Reading the interface between a minibinder and a helix-turn-helix regulator

The starting design is a 63-residue minibinder with three helices, set against a helix-turn-helix transcriptional regulator, or possibly one domain of it. The structures are computed, and every change in binding is a prediction, not a measurement.

Target sequence: MLDFWLNVKERLDDNDISQKELAAAINESYNTLQSWITKDRLPNAEQAVNIARVLKTSVEYLVTKKDLNFKKDNSRTIALLEQAIESLR

Starting binder sequence: PTARQRVYAPIVSQMSRMEVLEALERFAGEEEARIVLEARLRRIERRRARRLGLIPGGAGANQ

Backbone model:
Amino acid sequence: MLDFWLNVKERLDDNDISQKELAAAINESYNTLQSWITKDRLPNAEQAVNIARVLKTSVEYLVTKKDLNFKKDNSRTIALLEQAIESLR
Amino acid sequence: PTARQRVYAPIVSQMSRMEVLEALERFAGEEEARIVLEARLRRIERRRARRLGLIPGGAGANQ
């Protein structure tokens, strides 16, 4: 199995997302997603970007498993929570 | 839920498990945020348990 799909599965678990939920979030049928995984085929670039966005990571991380500073760009939700906390003090 | 909890809830509902754990550590002194964050974590863990067949899906049993 390509590292891409191994990393996708790890991120699904971390985000508490099922494969069915991922398929719905990227506007694909579950059967289509399963076909990609079963046939060990990479999605196209647009599909890979959509998958990475749902999983709150980058295509580069999914392909290489390397932390290329994508974590410094994430956590918009943590920043929003911090702003809400500050505004309600 | 309190007014603060109602403000925090839509933000927290978008968080992954790892984001919730990071926020719990970062905002440990913020009781109202912690309450919402812990509730989100329990929901994540309960959803995983249901998917794995470890607990019932919360069917409408009258108990």

The binder covers two kinds of surface. Its Y8, I11, V12, M15, F27 and L37 lie against a largely hydrophobic helical face of the target, running from T77 to L88. Arginines on the binder's third helix pair with an acidic patch around target D13 and D16. Each mutant is compared with the incumbent, the best design so far.

A23V+Q63N seems to enhance predicted affinity. In the binder's second helix, A23 only grazes target I78 and L81, whereas the larger valine rests against I78. At the tail, Q63 has no stable partner, and N63 brushes target K9, Q19 and Y30. Binder E19 also reaches I78 but loses its hydrogen bond to target T77, while binder E22 and R26 leave I78. Better hydrophobic packing is a plausible cause, though neither edit is isolated. Both carry forward.

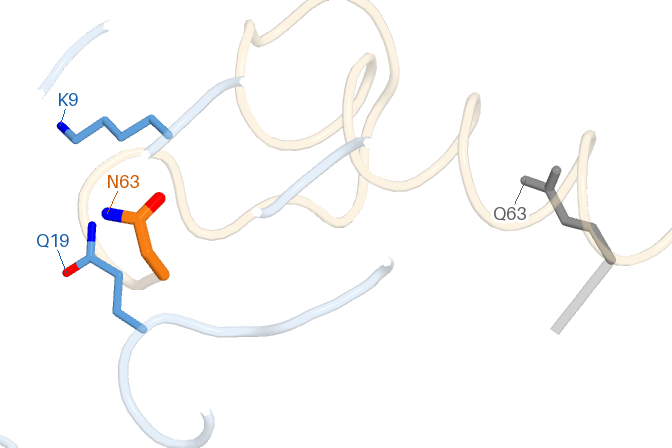
Q63N near target K9 and Q19, with the old binder overlaid on the new pose, the old side chain gray, the new one orange and target residues blue. Throughout, dashed lines are the polar contacts of just the one model drawn; the description keeps to bonds found in a majority of the models.

Predicted affinity following I11L+R51Y turns out much lower. Binder I11 sits against target T77, L80 and L81, and binder R51 lies along target K9 and forms a salt bridge with D13. Leucine branches differently, and tyrosine has no positive charge. The mutant cannot be placed reliably, so either edit could be responsible.

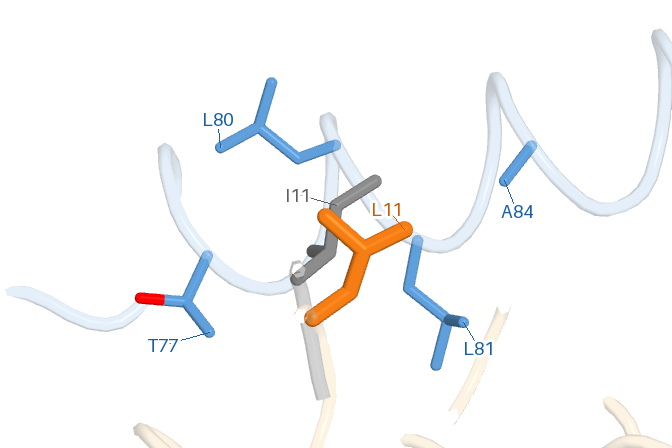
I11L with target T77, L80, L81 and A84.

Expected effect on affinity, Y8W: strongly detrimental. The tyrosine, on the binder's first helix, nestles among target L81, A84, I85 and L88. Tryptophan is also aromatic, but its larger ring system may not fit there. No dependable pose is available to check this.

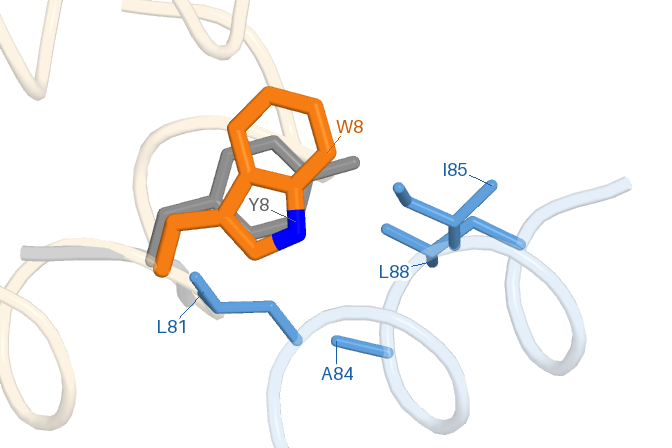
Y8W with target L81, A84, I85 and L88.

F27R seems to diminish predicted affinity sharply. F27, in the loop after the binder's second helix, leans on target E82 and I85. Arginine could in principle pair with E82, yet the binder's placement becomes uncertain. A long, flexible, charged chain may be a poor substitute for a compact ring.

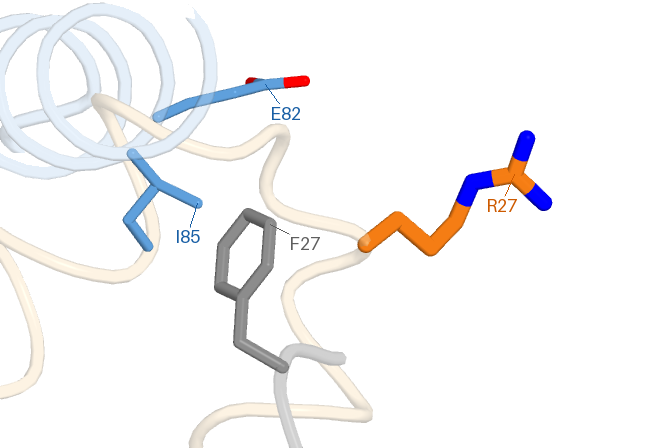
F27R with target E82 and I85, the mutant overlaid on the incumbent's pose.

Computed affinity following R48D+N62Q turns out far lower. Binder R48 lies against target D13, while N62 in the tail only skims target K20 and Y30. Putting aspartate beside an acidic patch probably causes repulsion, but the edits come together and yield no trustworthy pose.

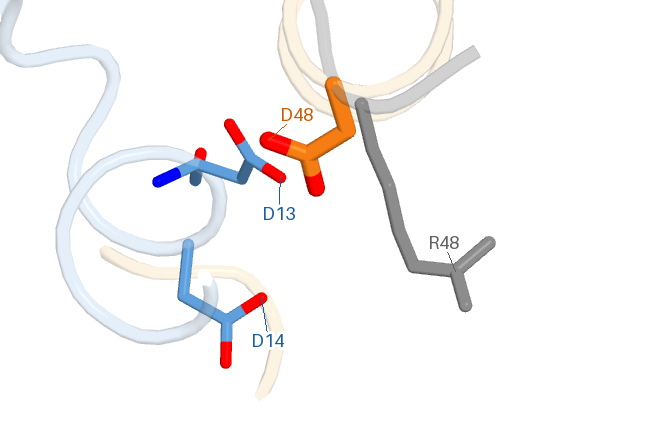
R48D with target D13 and D14, the mutant overlaid on the incumbent's pose.

Expected effect on affinity, V23L: severely detrimental. Binder V23 rests on target I78, and with leucine the complex has no well-defined arrangement. Leucine is also hydrophobic but reaches farther, which suggests that room here is limited.

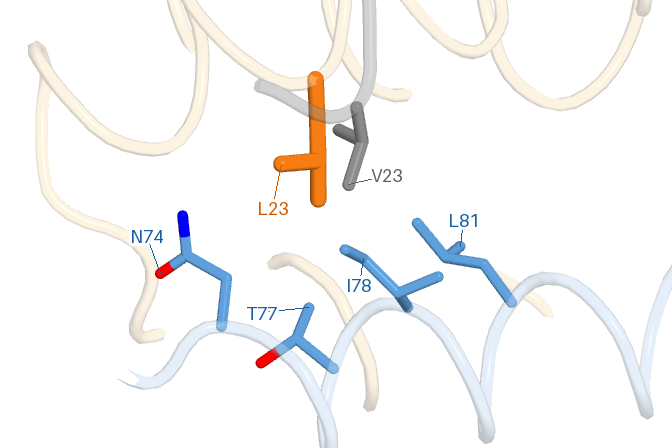
V23L with target N74, T77, I78 and L81.

M18E seems to enhance modelled affinity. The methionine, early in the binder's second helix, makes no lasting contact in the incumbent. Glutamate forms a salt bridge with target R11, and binder E22 regains target I78. The new carboxylate also sits near the like-charged target D14, but the attraction apparently outweighs that cost. M18E joins the incumbent.

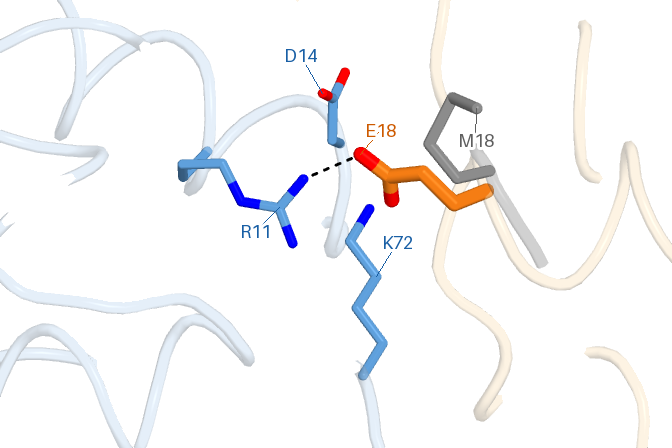
M18E with target R11, D14 and K72.

Predicted affinity following F27L+R43K turns out much lower. Leucine removes the binder's ring from target E82 and I85. On the third helix, lysine replaces an arginine that forms a salt bridge with target D16, keeping the charge but offering fewer hydrogen bond donors. The pose is unreliable, and the two losses cannot be separated.

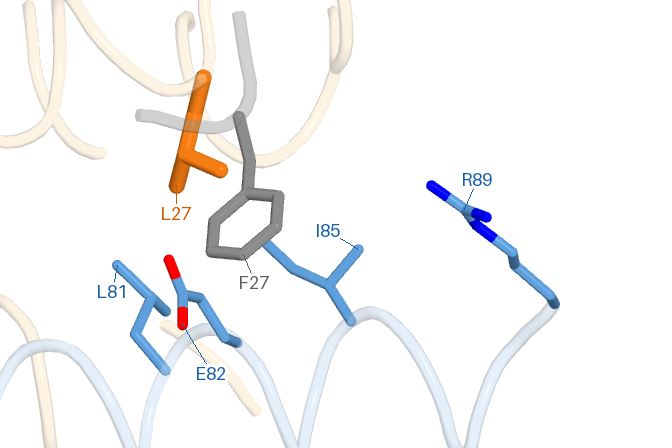
F27L with target L81, E82, I85 and R89.

Expected effect on affinity, E22D+R43L: strongly detrimental. Binder E22 lies against target I78, which the shorter aspartate may struggle to reach. Leucine at binder position 43 cannot preserve the salt bridge to target D16. Either could matter, and no credible pose emerges to distinguish them.

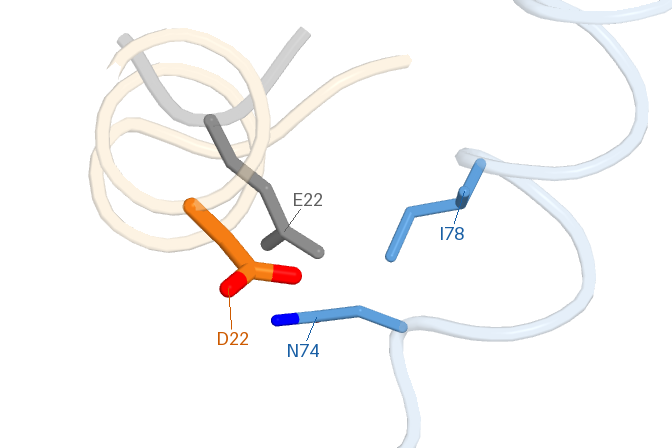
E22D with target N74 and I78.

F27H+L37I seems to diminish predicted affinity greatly. Binder H27 retains the contacts with target E82 and I85 and adds a hydrogen bond to E82. On the third helix, I37 touches target L81 as leucine does. Farther along, binder I44, R47 and R48 lose contacts with target D14, D13 and E10, respectively. The beta-branched isoleucine may disturb that helix, but the contacts at the edited sites do not explain the drop.

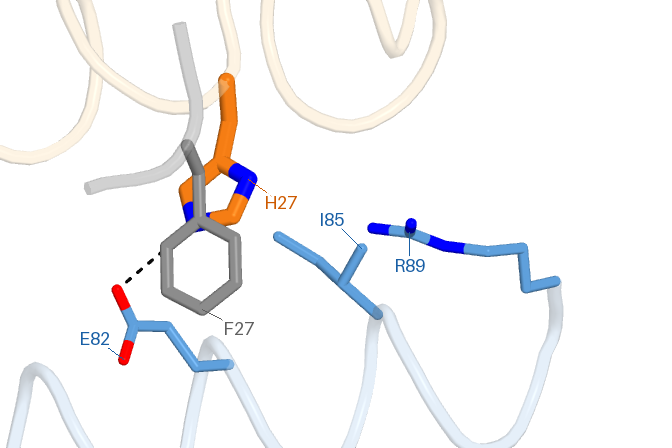
F27H with target E82, I85 and R89.

Computed affinity following F27H+A28P turns out higher. Binder H27 again hydrogen bonds to target E82, though it gives up I85. Binder V23 gains target L81, and binder M15 leaves target T77. Neither alanine nor proline at position 28 holds onto the target, so any help from proline would be indirect, perhaps through a stiffer loop. Histidine is evidently acceptable here, casting suspicion on L37I in the previous mutant. Both edits enter the incumbent.

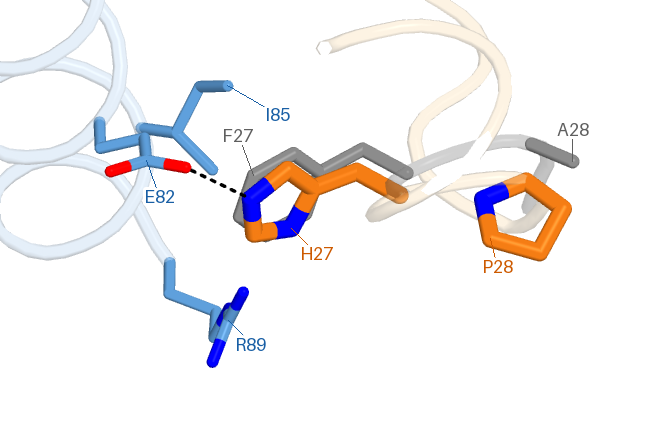
F27H+A28P with target E82, I85 and R89.

Effect on affinity, R26K+A33V: essentially none expected. At binder position 26, in the second helix, lysine keeps arginine's salt bridge with target E82. On the third helix, V33 adds target L81 to alanine's contact with I85, but binder L37 loses L81. The packing seems merely redistributed, and the incumbent stays.

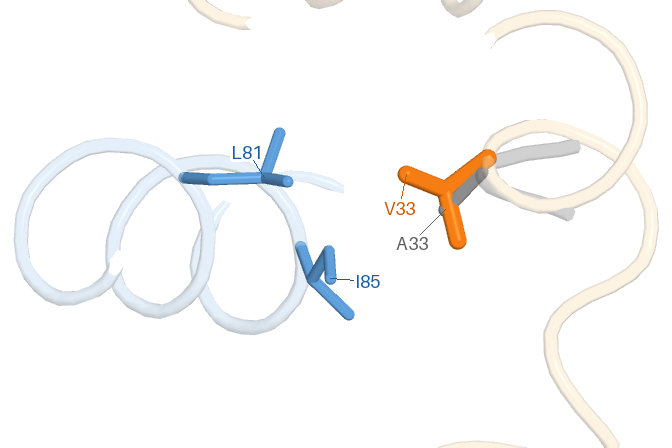
A33V with target L81 and I85.

Y8Q+E18K seems to diminish predicted affinity drastically. Glutamine puts a polar amide where the binder's tyrosine covers target L81, A84, I85 and L88. Lysine reverses the charge that pairs with target R11. Both look unfavorable, but the binder's position is too uncertain to apportion blame.

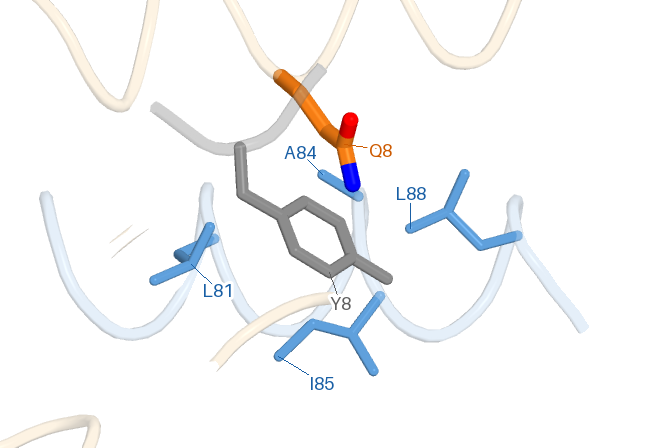
Y8Q with target L81, A84, I85 and L88.

Modelled affinity following R26K alone turns out about the same. The salt bridge with target E82 survives, while at target T77, binder M15 gains contact and binder E19 loses a hydrogen bond. Either basic side chain appears to serve, which also implies that A33V is roughly neutral. The incumbent keeps R26.

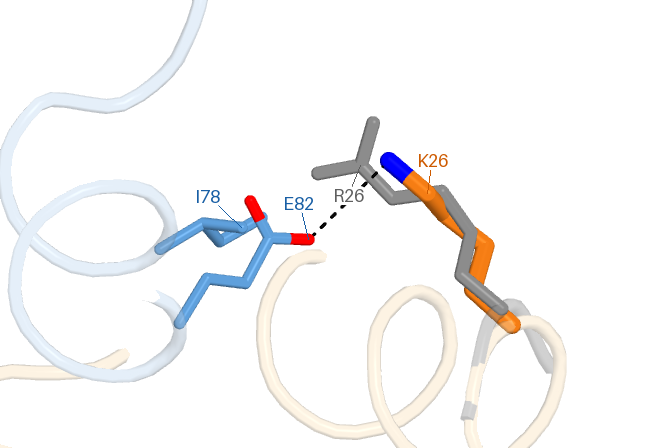
R26K with target I78 and E82.

Expected effect on affinity, R26K+R51K: severely detrimental. The incumbent's R26 pairs with target E82 and its R51 with target D13, but the mutant has no reliable pose. Since R26K alone is tolerated, R51K is the likely cause. Arginine's reach and broad guanidinium group may matter here beyond charge.

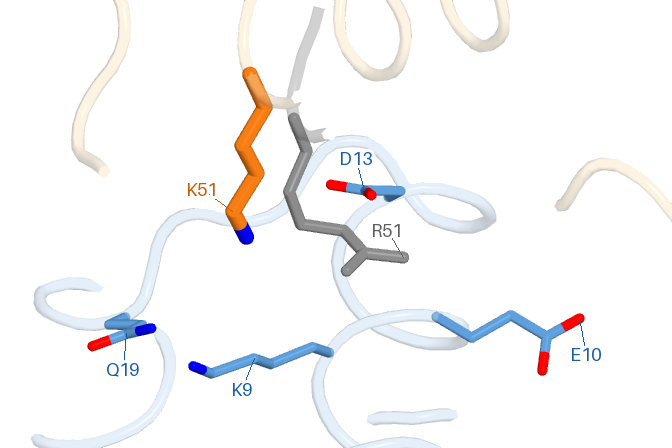
R51K with target K9, E10, D13 and Q19.

Y8M+V12M seems to diminish predicted affinity greatly. Binder M8 retains target L81 but abandons A84, I85 and L88, while M12 touches L81 just as valine does. Binder A33 and L37 also come away from that helix, and a new hydrogen bond from binder R4 to the backbone of target I85 does not compensate. Losing the broad ring is a likely explanation, though V12M may contribute.

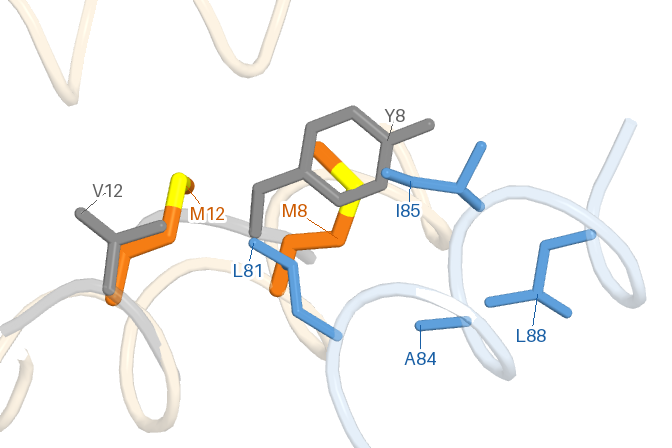
Y8M+V12M with target L81, A84, I85 and L88.

Predicted affinity following H27F turns out lower. Phenylalanine returns to target I85 but cannot hydrogen bond to E82. Binder E30 also loses its salt bridge with target R89, and binder E19 its hydrogen bond to target T77. With P28 held constant, this reversal isolates histidine's advantage and suggests that a polar ring suits the edge of the hydrophobic face.

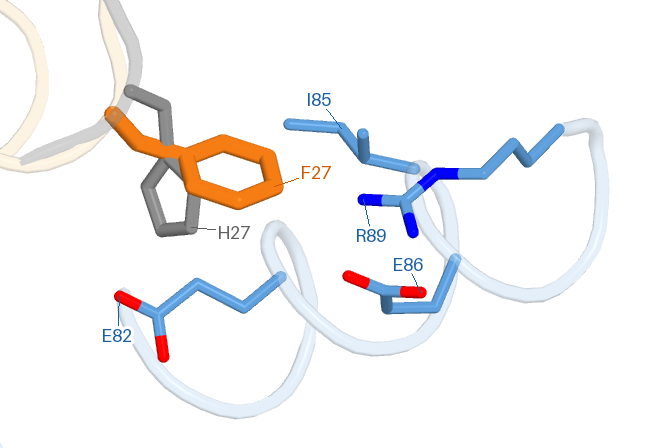
H27F with target E82, I85, E86 and R89.

Effect on affinity, R4M: little or none expected. Near the start of the binder's first helix, arginine lies on target L88 and hydrogen bonds to its backbone. Methionine keeps only the packing, so that bond appears dispensable. The incumbent is retained.

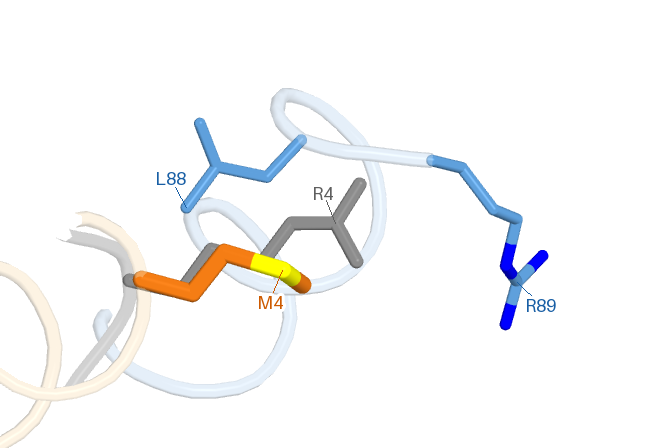
R4M with target L88 and R89.

The best design overall carries M18E+A23V+F27H+A28P+Q63N. It is predicted to bind far better than the start, and its interface is modelled with confidence.

Final binder sequence: PTARQRVYAPIVSQMSREEVLEVLERHPGEEEARIVLEARLRRIERRRARRLGLIPGGAGANN

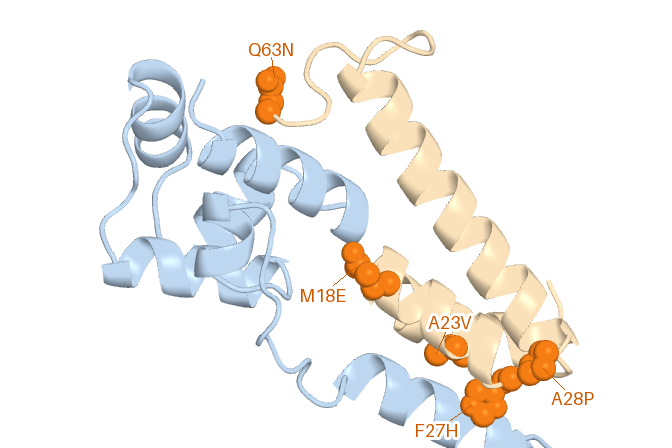
The whole final complex, with the target pale blue, the binder pale orange and side chains that differ from the start shown as orange spheres.

For this target, the predictions favor closely fitted side chains over its hydrophobic I78, L80, L81, A84, I85 and L88. On the binder, that means tyrosine at 8 and valine at 23, supported by I11, V12 and L37. Enlarging Y8 to tryptophan or V23 to leucine is best avoided, and even conservative swaps at 11 and 37 are suspect, although these appear only in paired edits. Positions 4 and 33 are more forgiving.

Around that core, the predictions favor polar partners on the binder: glutamate at 18 for target R11, and histidine at 27 with either arginine or lysine at 26 for target E82. Arginine at 27 is disfavored. The target's D13 and D16 are best met by the arginines of the binder's third helix, including R43, R48 and R51. Avoid acidic or neutral replacements there, and do not assume that lysine can stand in.